Student: A helix glutamate stands out at this site, tucked against the nanobody's CDR2 loop. The target is a RidA family protein from Paracoccaceae.

Target: MKDRIFSGSPAEDFAGFAKAVIDGPVIHVSGSLGPDADGTFPDSVEAQLENALASVSGALEQAGASLADVKTVRVYITEAGFAKGVAQVLKTHFDAVRPTNTLLVCQLPAPGAKVEIEVSASRR

Starting nanobody: EVQLVESGGGLVQPGGSLRLSCAASGFTGGALIMSWVRQAPGKGLEWIGRIYLTGSADYNPSLKSLVTISRDNSKNTLYLQMNSLRAEDTATYYCARDNFFQDYYSGSRLAALDYWGQGTTVTVSS

Predicted structure:
């Protein structure tokens, strides 16, 4: 499994997934939540999304890529009212990159989670 | 190569102000979240705060009234503004990158910092 990147989260073993998969030029990154380093969730959806993007960026870095290589973005928020704050954070990180985007309102599986982000990237 | 270079340290009188800078370069994965940390002589590391790419900052509650963190993304530079300095603020000040790739349950903000600068020394003395 040389093309699998693992963050070390116990959930990866328990639920049988990787943080990222390298598939030729394409890198698939699992949906990422935005807890702080101590496992707690910041109250702000914006701070959670910035934490999640840092996690995604770290995974891409392990694959020899960066957020500049992202092609598709899916964002899942727990309340429609979070959409404006999420858009501001996405603009800060992706304005020069312009990936595709899908935004959905749904429940998330972790207490306190307000946002999850899923990306794919291409190294070229 | 990844580099973090702090500057702006020096001797300052009690009650004075100082602005430290941290120039970041070589980050492929991004310097998205960055922290300031200090270490007083003979003491452990103390986390000061962090700043997100958007410019939003979180602070150690015990230092929140004394410091302001900002960044200029066009220059890849972070700043630490310190006001009303006291003798106990004498320390070496470091900037560091927050790494959120590793296990979320480390339990320590300091353990999440993967690249560190060399530090700049601030001395508050009459």
């Amino acid at each position: 499994m040389k093309d699998r990147i693992f963050s070390g989260s116990p959930a990866e073993d328990f639920a049988g997934f990787a943080k990222a998969v390298i598939d030729g030029p394409v890198i698939h990154v699992s949906g990422s939540l935005g807890p702080d380093a101590d496992g707690t969730f910041p109250d702000s959806v914006e701070a959670q999304l910035e934490n999640a993007l840092a996690s995604v960026s770290g995974a891409l870095e392990q694959a020899g890529a960066s957020l500049a290589d992202v092609k598709t973005v899916r964002v899942y928020i727990t309340e429609a009212g979070f959409a404006k704050g999420v858009a501001q954070v996405l603009k800060t990180h992706f304005d020069a990159v312009r990936p595709t985007n899908t935004l959905l309102v749904c429940q998330l599986p972790a207490p306190g989670a307000k946002v999850e982000i899923e990306v794919s990237a291409s190294r070229r | 190569e990844v580099q973090l270079v702090e500057s702006g340290g020096g001797l300052v009188q009690p009650g004075g102000s100082l602005r430290l800078s941290c120039a970041a370069s070589g980050f492929t994965g991004g310097a998205l979240i960055m922290s300031w940390v200090r270490q007083a002589p003979g003491k452990g590391l103390e986390w000061i705060g962090r700043i997100y790419l958007t410019g939003s900052a979180d602070y150690n509650p015990s230092l929140k009234s004394l410091v302001t963190i900002s960044r200029d993304n066009s220059k890849n530079t972070l700043y630490l503004q310190m006001n009303s300095l006291r003798a106990e603020d004498t320390a070496t000040y470091y900037c560091a990158r927050d790494n959120f790739f590793q296990d979320y349950y480390s339990g320590s903000r300091l353990a999440a910092l993967d690249y560190w600068g060399q530090g700049t020394t601030v001395t508050v003395s009459s």

How do they meet?

Tutor: Every structure and outcome here is computed by a prediction model, and binding has not been measured. Numbering runs sequentially along each chain, not by an antibody scheme. Your glutamate is target E50, contacted by binder Y52, L53 and T54. Binder R50 and R97 form salt bridges with target D36 and E61, respectively, while CDR1 and CDR3 supply further packing.

Student: What does R50Y/L53H do in CDR2?

Tutor: The mutant ranks far lower than the start. Binder R50 normally pairs with target D36, while binder L53 rests against T92 and H93 and hydrogen-bonds to E50 through its backbone. The mutant has no reliable placement, so neither edit can be singled out.

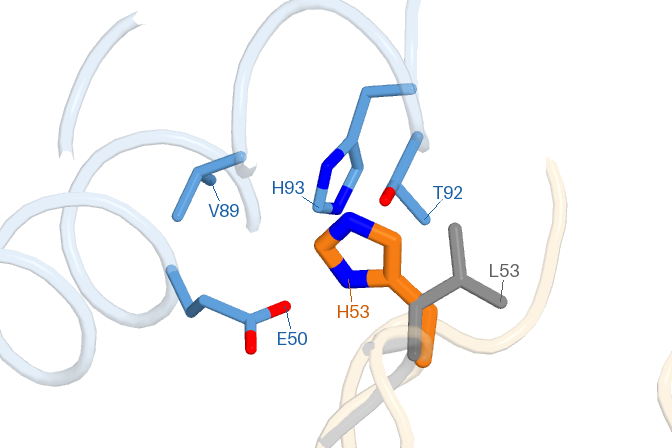
L53H is overlaid on the earlier pose near target E50, V89, T92 and H93, with the old side chain gray, the new one orange and target residues blue. The close-ups each come from a single predicted structure, whose polar contacts are dashed; the discussion ignores those that don't recur across predictions.

Student: And F100L in CDR3?

Tutor: The modelled interface improves, and this becomes the working design. Phenylalanine lies against target N51, A54 and S55; leucine trades S55 for A37. Binder T54 gains a backbone hydrogen bond to E50 and binder D103 meets S9, though binder Y104 leaves P35. A smaller hydrophobic side chain may let the loops settle more comfortably.

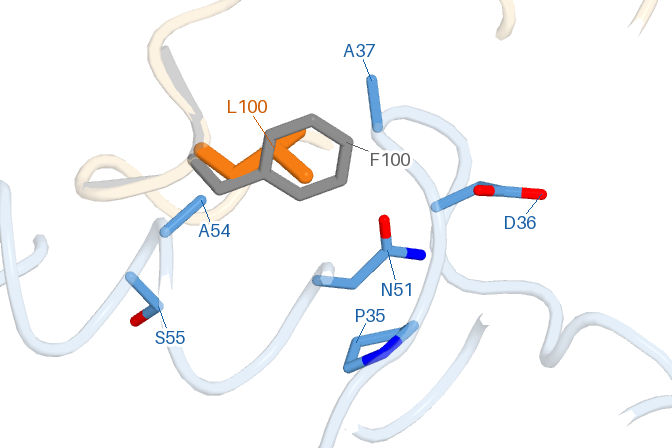
F100L is shown with target P35, D36, A37, N51, A54 and S55.

Student: How about Y52L/G107Q, spanning CDR2 and CDR3?

Tutor: It is far inferior by the score. Tyrosine contacts target A47 and E50 and hydrogen-bonds to N51, whereas leucine keeps only E50. Binder R50 picks up a bond to N51, but binder L53 loses its bond to E50. Glycine 107 grazes target D38, and glutamine finds no lasting contact. Losing the tyrosine is a plausible cause, though the edits aren't separated.

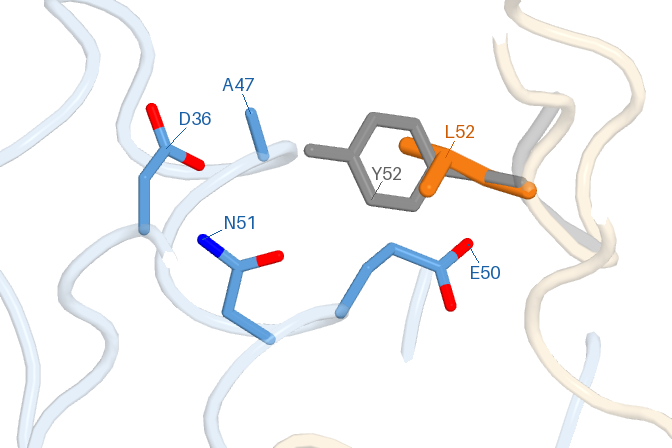
Y52L is shown with target D36, A47, E50 and N51.

Student: What happens with L100D?

Tutor: Predicted binding is much weaker. Leucine sits against target A37, N51 and A54, while the aspartate mutant cannot be placed with confidence. Burying a negative charge near target D36 is probably costly.

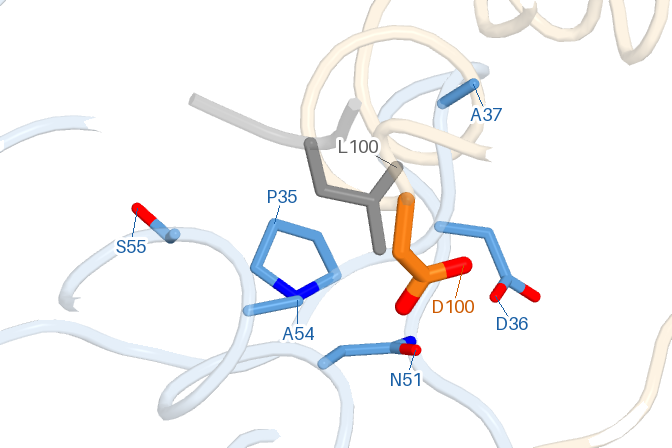
L100D is overlaid on the earlier pose near target D36, A37, N51 and A54.

Student: And Y52S?

Tutor: The modelled interface deteriorates sharply, leaving no dependable pose. Serine keeps a hydroxyl but is presumably too short to reach target N51 or cover A47 and E50 as the ring does.

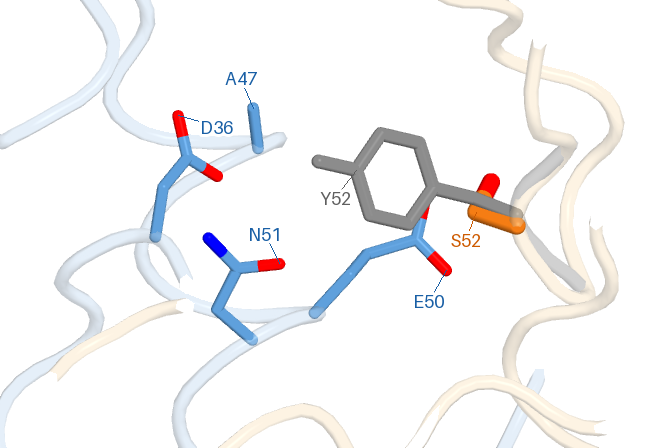
Y52S is overlaid on the earlier pose near target D36, A47, E50 and N51.

Student: How does F101D fare in CDR3?

Tutor: It ranks far below the working design. The phenylalanine nestles between target loop residues I5, F6, S7 and K19 and helix residues G58, A59 and Q62. With aspartate, the pose is uncertain. A small carboxylate likely cannot replace that broad nonpolar surface.

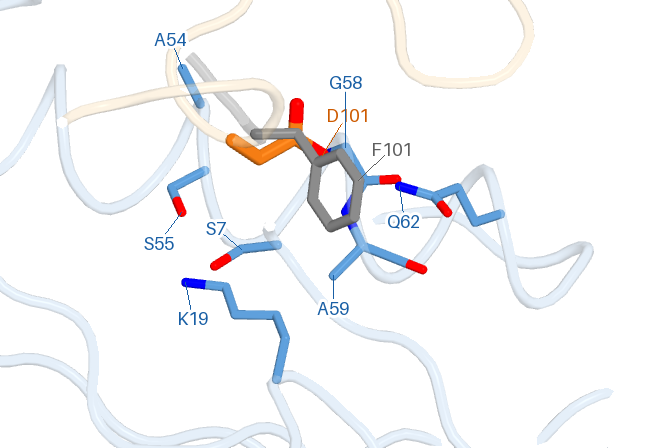
F101D is shown with target S7, K19, G58, A59 and Q62.

Student: What about G29E/F101Y, which brings in CDR1?

Tutor: This mutant is predicted to bind far more weakly, and its contacts are unreliable. Binder G29 normally hydrogen-bonds to target S57 through its backbone. Glutamate might crowd that close approach, or tyrosine's hydroxyl might fit poorly in the phenylalanine's pocket.

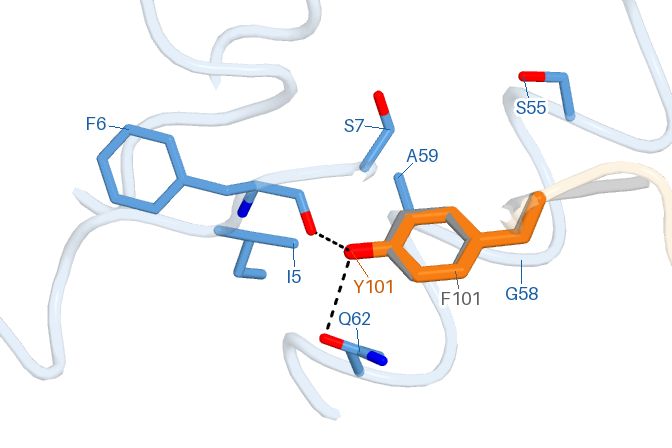
F101Y is shown with target I5, F6, S7, G58, A59 and Q62.

Student: And T54D in CDR2?

Tutor: By the score it is much inferior. Threonine hydrogen-bonds to target E50 through both backbone and side chain, and touches T92. No trustworthy pose emerges for aspartate, which would probably repel E50.

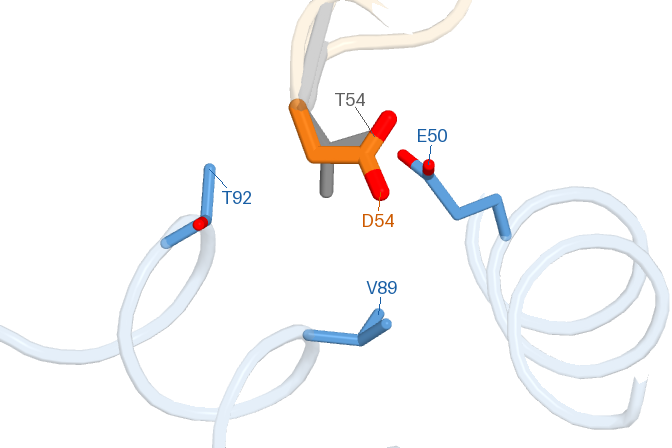
T54D is overlaid on the earlier pose near target E50, V89 and T92.

Student: What does Y105L do in CDR3?

Tutor: The ranking is about level, so the edit isn't kept. Tyrosine contacts target P10 and G39, and leucine retains P10. The ring seems dispensable here.

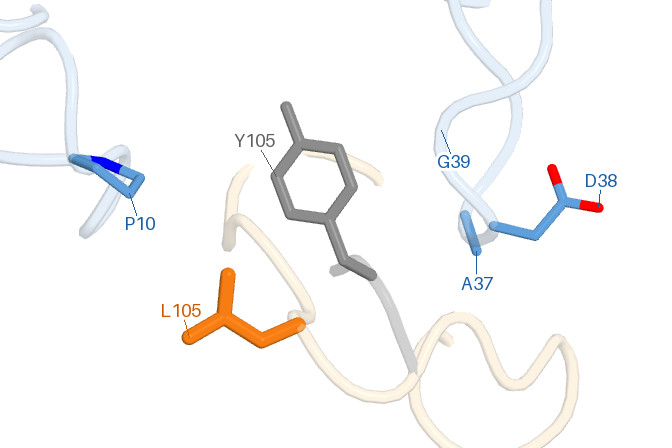
Y105L is shown with target P10, A37, D38 and G39.

Student: How about Y52K/L53G?

Tutor: It ranks much lower, with no convincing placement. The edits remove both the ring lying over target A47 and E50 and the leucine against T92 and H93. Lysine could in principle pair with E50, but any such attraction apparently fails to compensate.

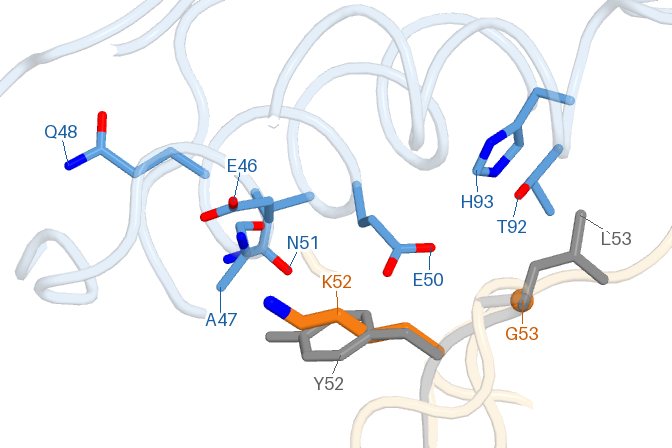
Y52K/L53G is overlaid on the earlier pose near target A47, E50, N51, T92 and H93.

Student: And L32I in CDR1?

Tutor: The modelled interface deteriorates. Isoleucine keeps leucine's contact with target H93 and adds A54, yet binder L53 loses its backbone bond to E50 and binder Y105 leaves G39. Branching nearer the backbone may nudge the neighbouring loops.

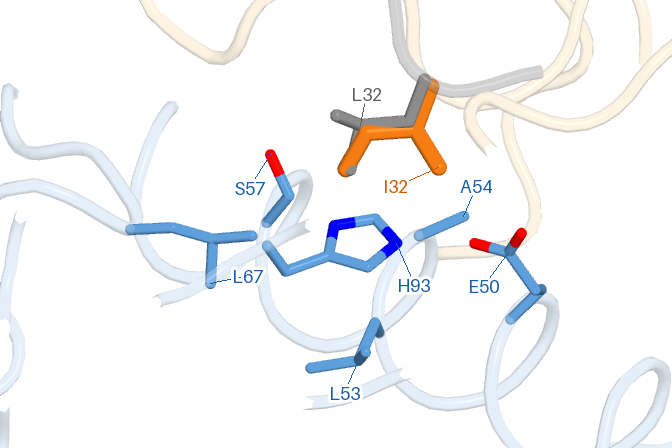
L32I is shown with target E50, L53, A54, S57, L67 and H93.

Student: What comes of F101R?

Tutor: It is predicted to bind more weakly. Arginine leaves the phenylalanine's pocket and only brushes target A37, while binder D103 loses its backbone hydrogen bond with target S7. Together with F101D, this suggests the pocket suits neither charge.

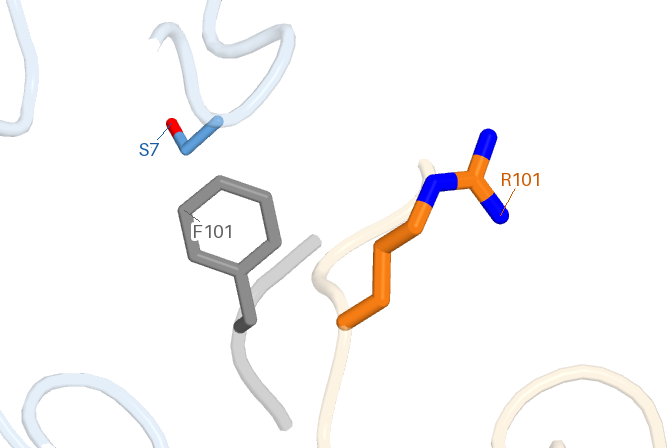
F101R is shown near target S7, with the old binder overlaid on the new pose.

Student: And Q102R/D103F, next door in CDR3?

Tutor: This mutant ranks higher, so both edits join F100L in the working design. Glutamine 102 skims target S7, and arginine lightly touches F6, S7 and Q62. Aspartate 103 hydrogen-bonds with S7 and S9, whereas phenylalanine only grazes S7 in this model. These contacts don't explain the gain, and neither edit can claim it alone.

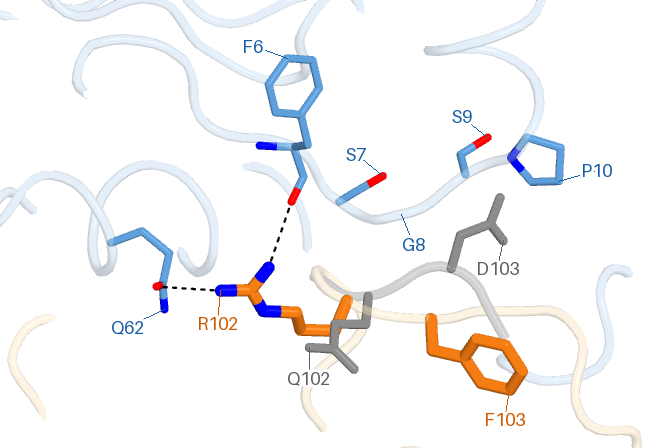
Q102R/D103F is shown with target F6, S7, G8, S9, P10 and Q62.

Student: What about T28R in CDR1?

Tutor: By the score it is essentially unchanged, and threonine stays. Faint contacts with target E61, A65 and S66 give way to packing against E61, G64 and A65, plus a hydrogen bond to the G64 backbone. Their benefit may be offset by the cost of immobilizing a flexible arginine.

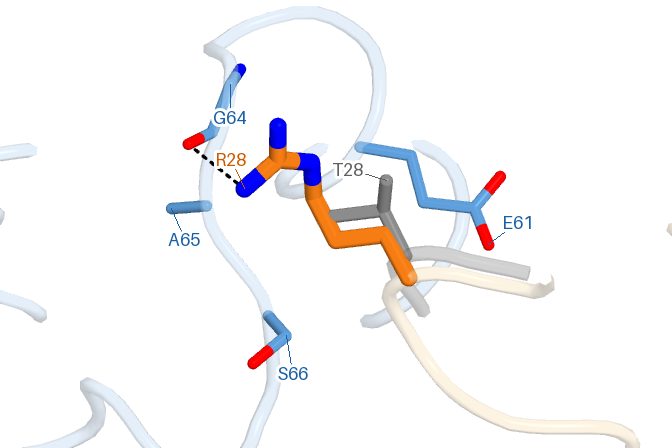
T28R is shown with target E61, G64, A65 and S66.

Student: How does D98E fare in CDR3?

Tutor: It is superior by the score and is carried forward. Aspartate has no consistent target contact, and glutamate only just reaches A37. Elsewhere, binder L32 gains packing against A54, and binder Y52 against N51. The effect may be indirect, through loop positioning.

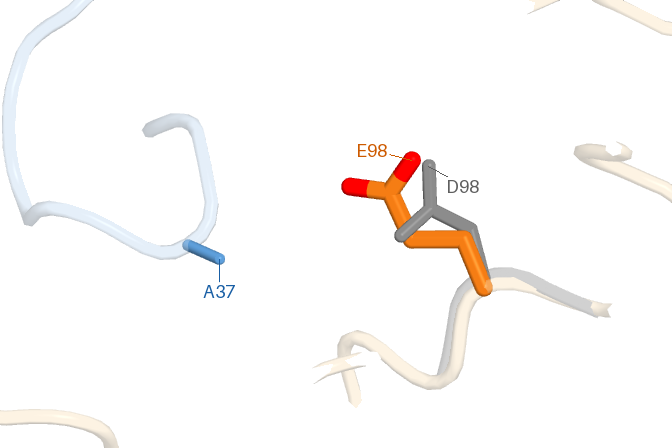
D98E is shown with target A37.

Student: And R50I?

Tutor: The modelled interface deteriorates greatly. Isoleucine loses the salt bridge to target D36 and finds no stable partner. Binder R109 takes over that bridge and binder L100 gains A54, but binder G29 loses its bonds to S57 and E61, and Y52 its bond to N51. The arginine at 50 probably helps align the wider interface.

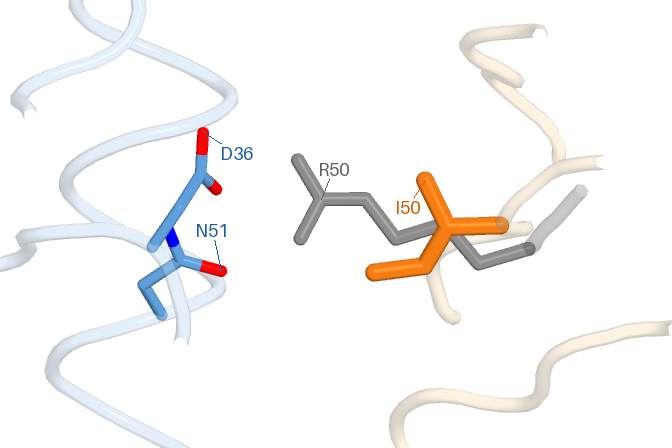
R50I is shown with target D36 and N51.

Student: Which design ranks highest overall?

Tutor: The one carrying D98E/F100L/Q102R/D103F, which ranks far above the start and has a confidently predicted interface. In this model, binder F103 lies against target G8, S9 and P10 and shares a backbone hydrogen bond with S7.

Final nanobody: EVQLVESGGGLVQPGGSLRLSCAASGFTGGALIMSWVRQAPGKGLEWIGRIYLTGSADYNPSLKSLVTISRDNSKNTLYLQMNSLRAEDTATYYCARENLFRFYYSGSRLAALDYWGQGTTVTVSS

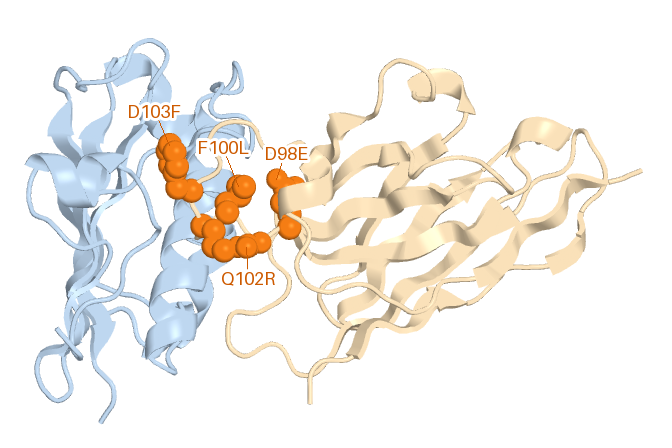
The final complex shows the target in pale blue, the binder in pale orange and side chains that differ from the start as orange spheres.

Student: So what does this target want from a binder?

Tutor: The predictions favor a CDR2 with arginine at 50 for target D36, tyrosine at 52 for A47, E50 and N51, leucine at 53 for T92 and H93, and threonine at 54 for E50. In CDR3, they favor leucine at 100 and phenylalanine at 101, in the pocket between loop and helix. Glutamate at 98 and the R102/F103 pair also help, for less clear reasons. Binder L32 is preferred to isoleucine, while G29 and R97 keep polar links to the helix around S57 and E61, although G29 and binder L53 are only ever changed alongside another residue. Binder positions 28 and 105 look more tolerant. The predictions argue against aspartate at 54 or 100, either charge at 101, and giving up the ring at 52 or the arginine at 50.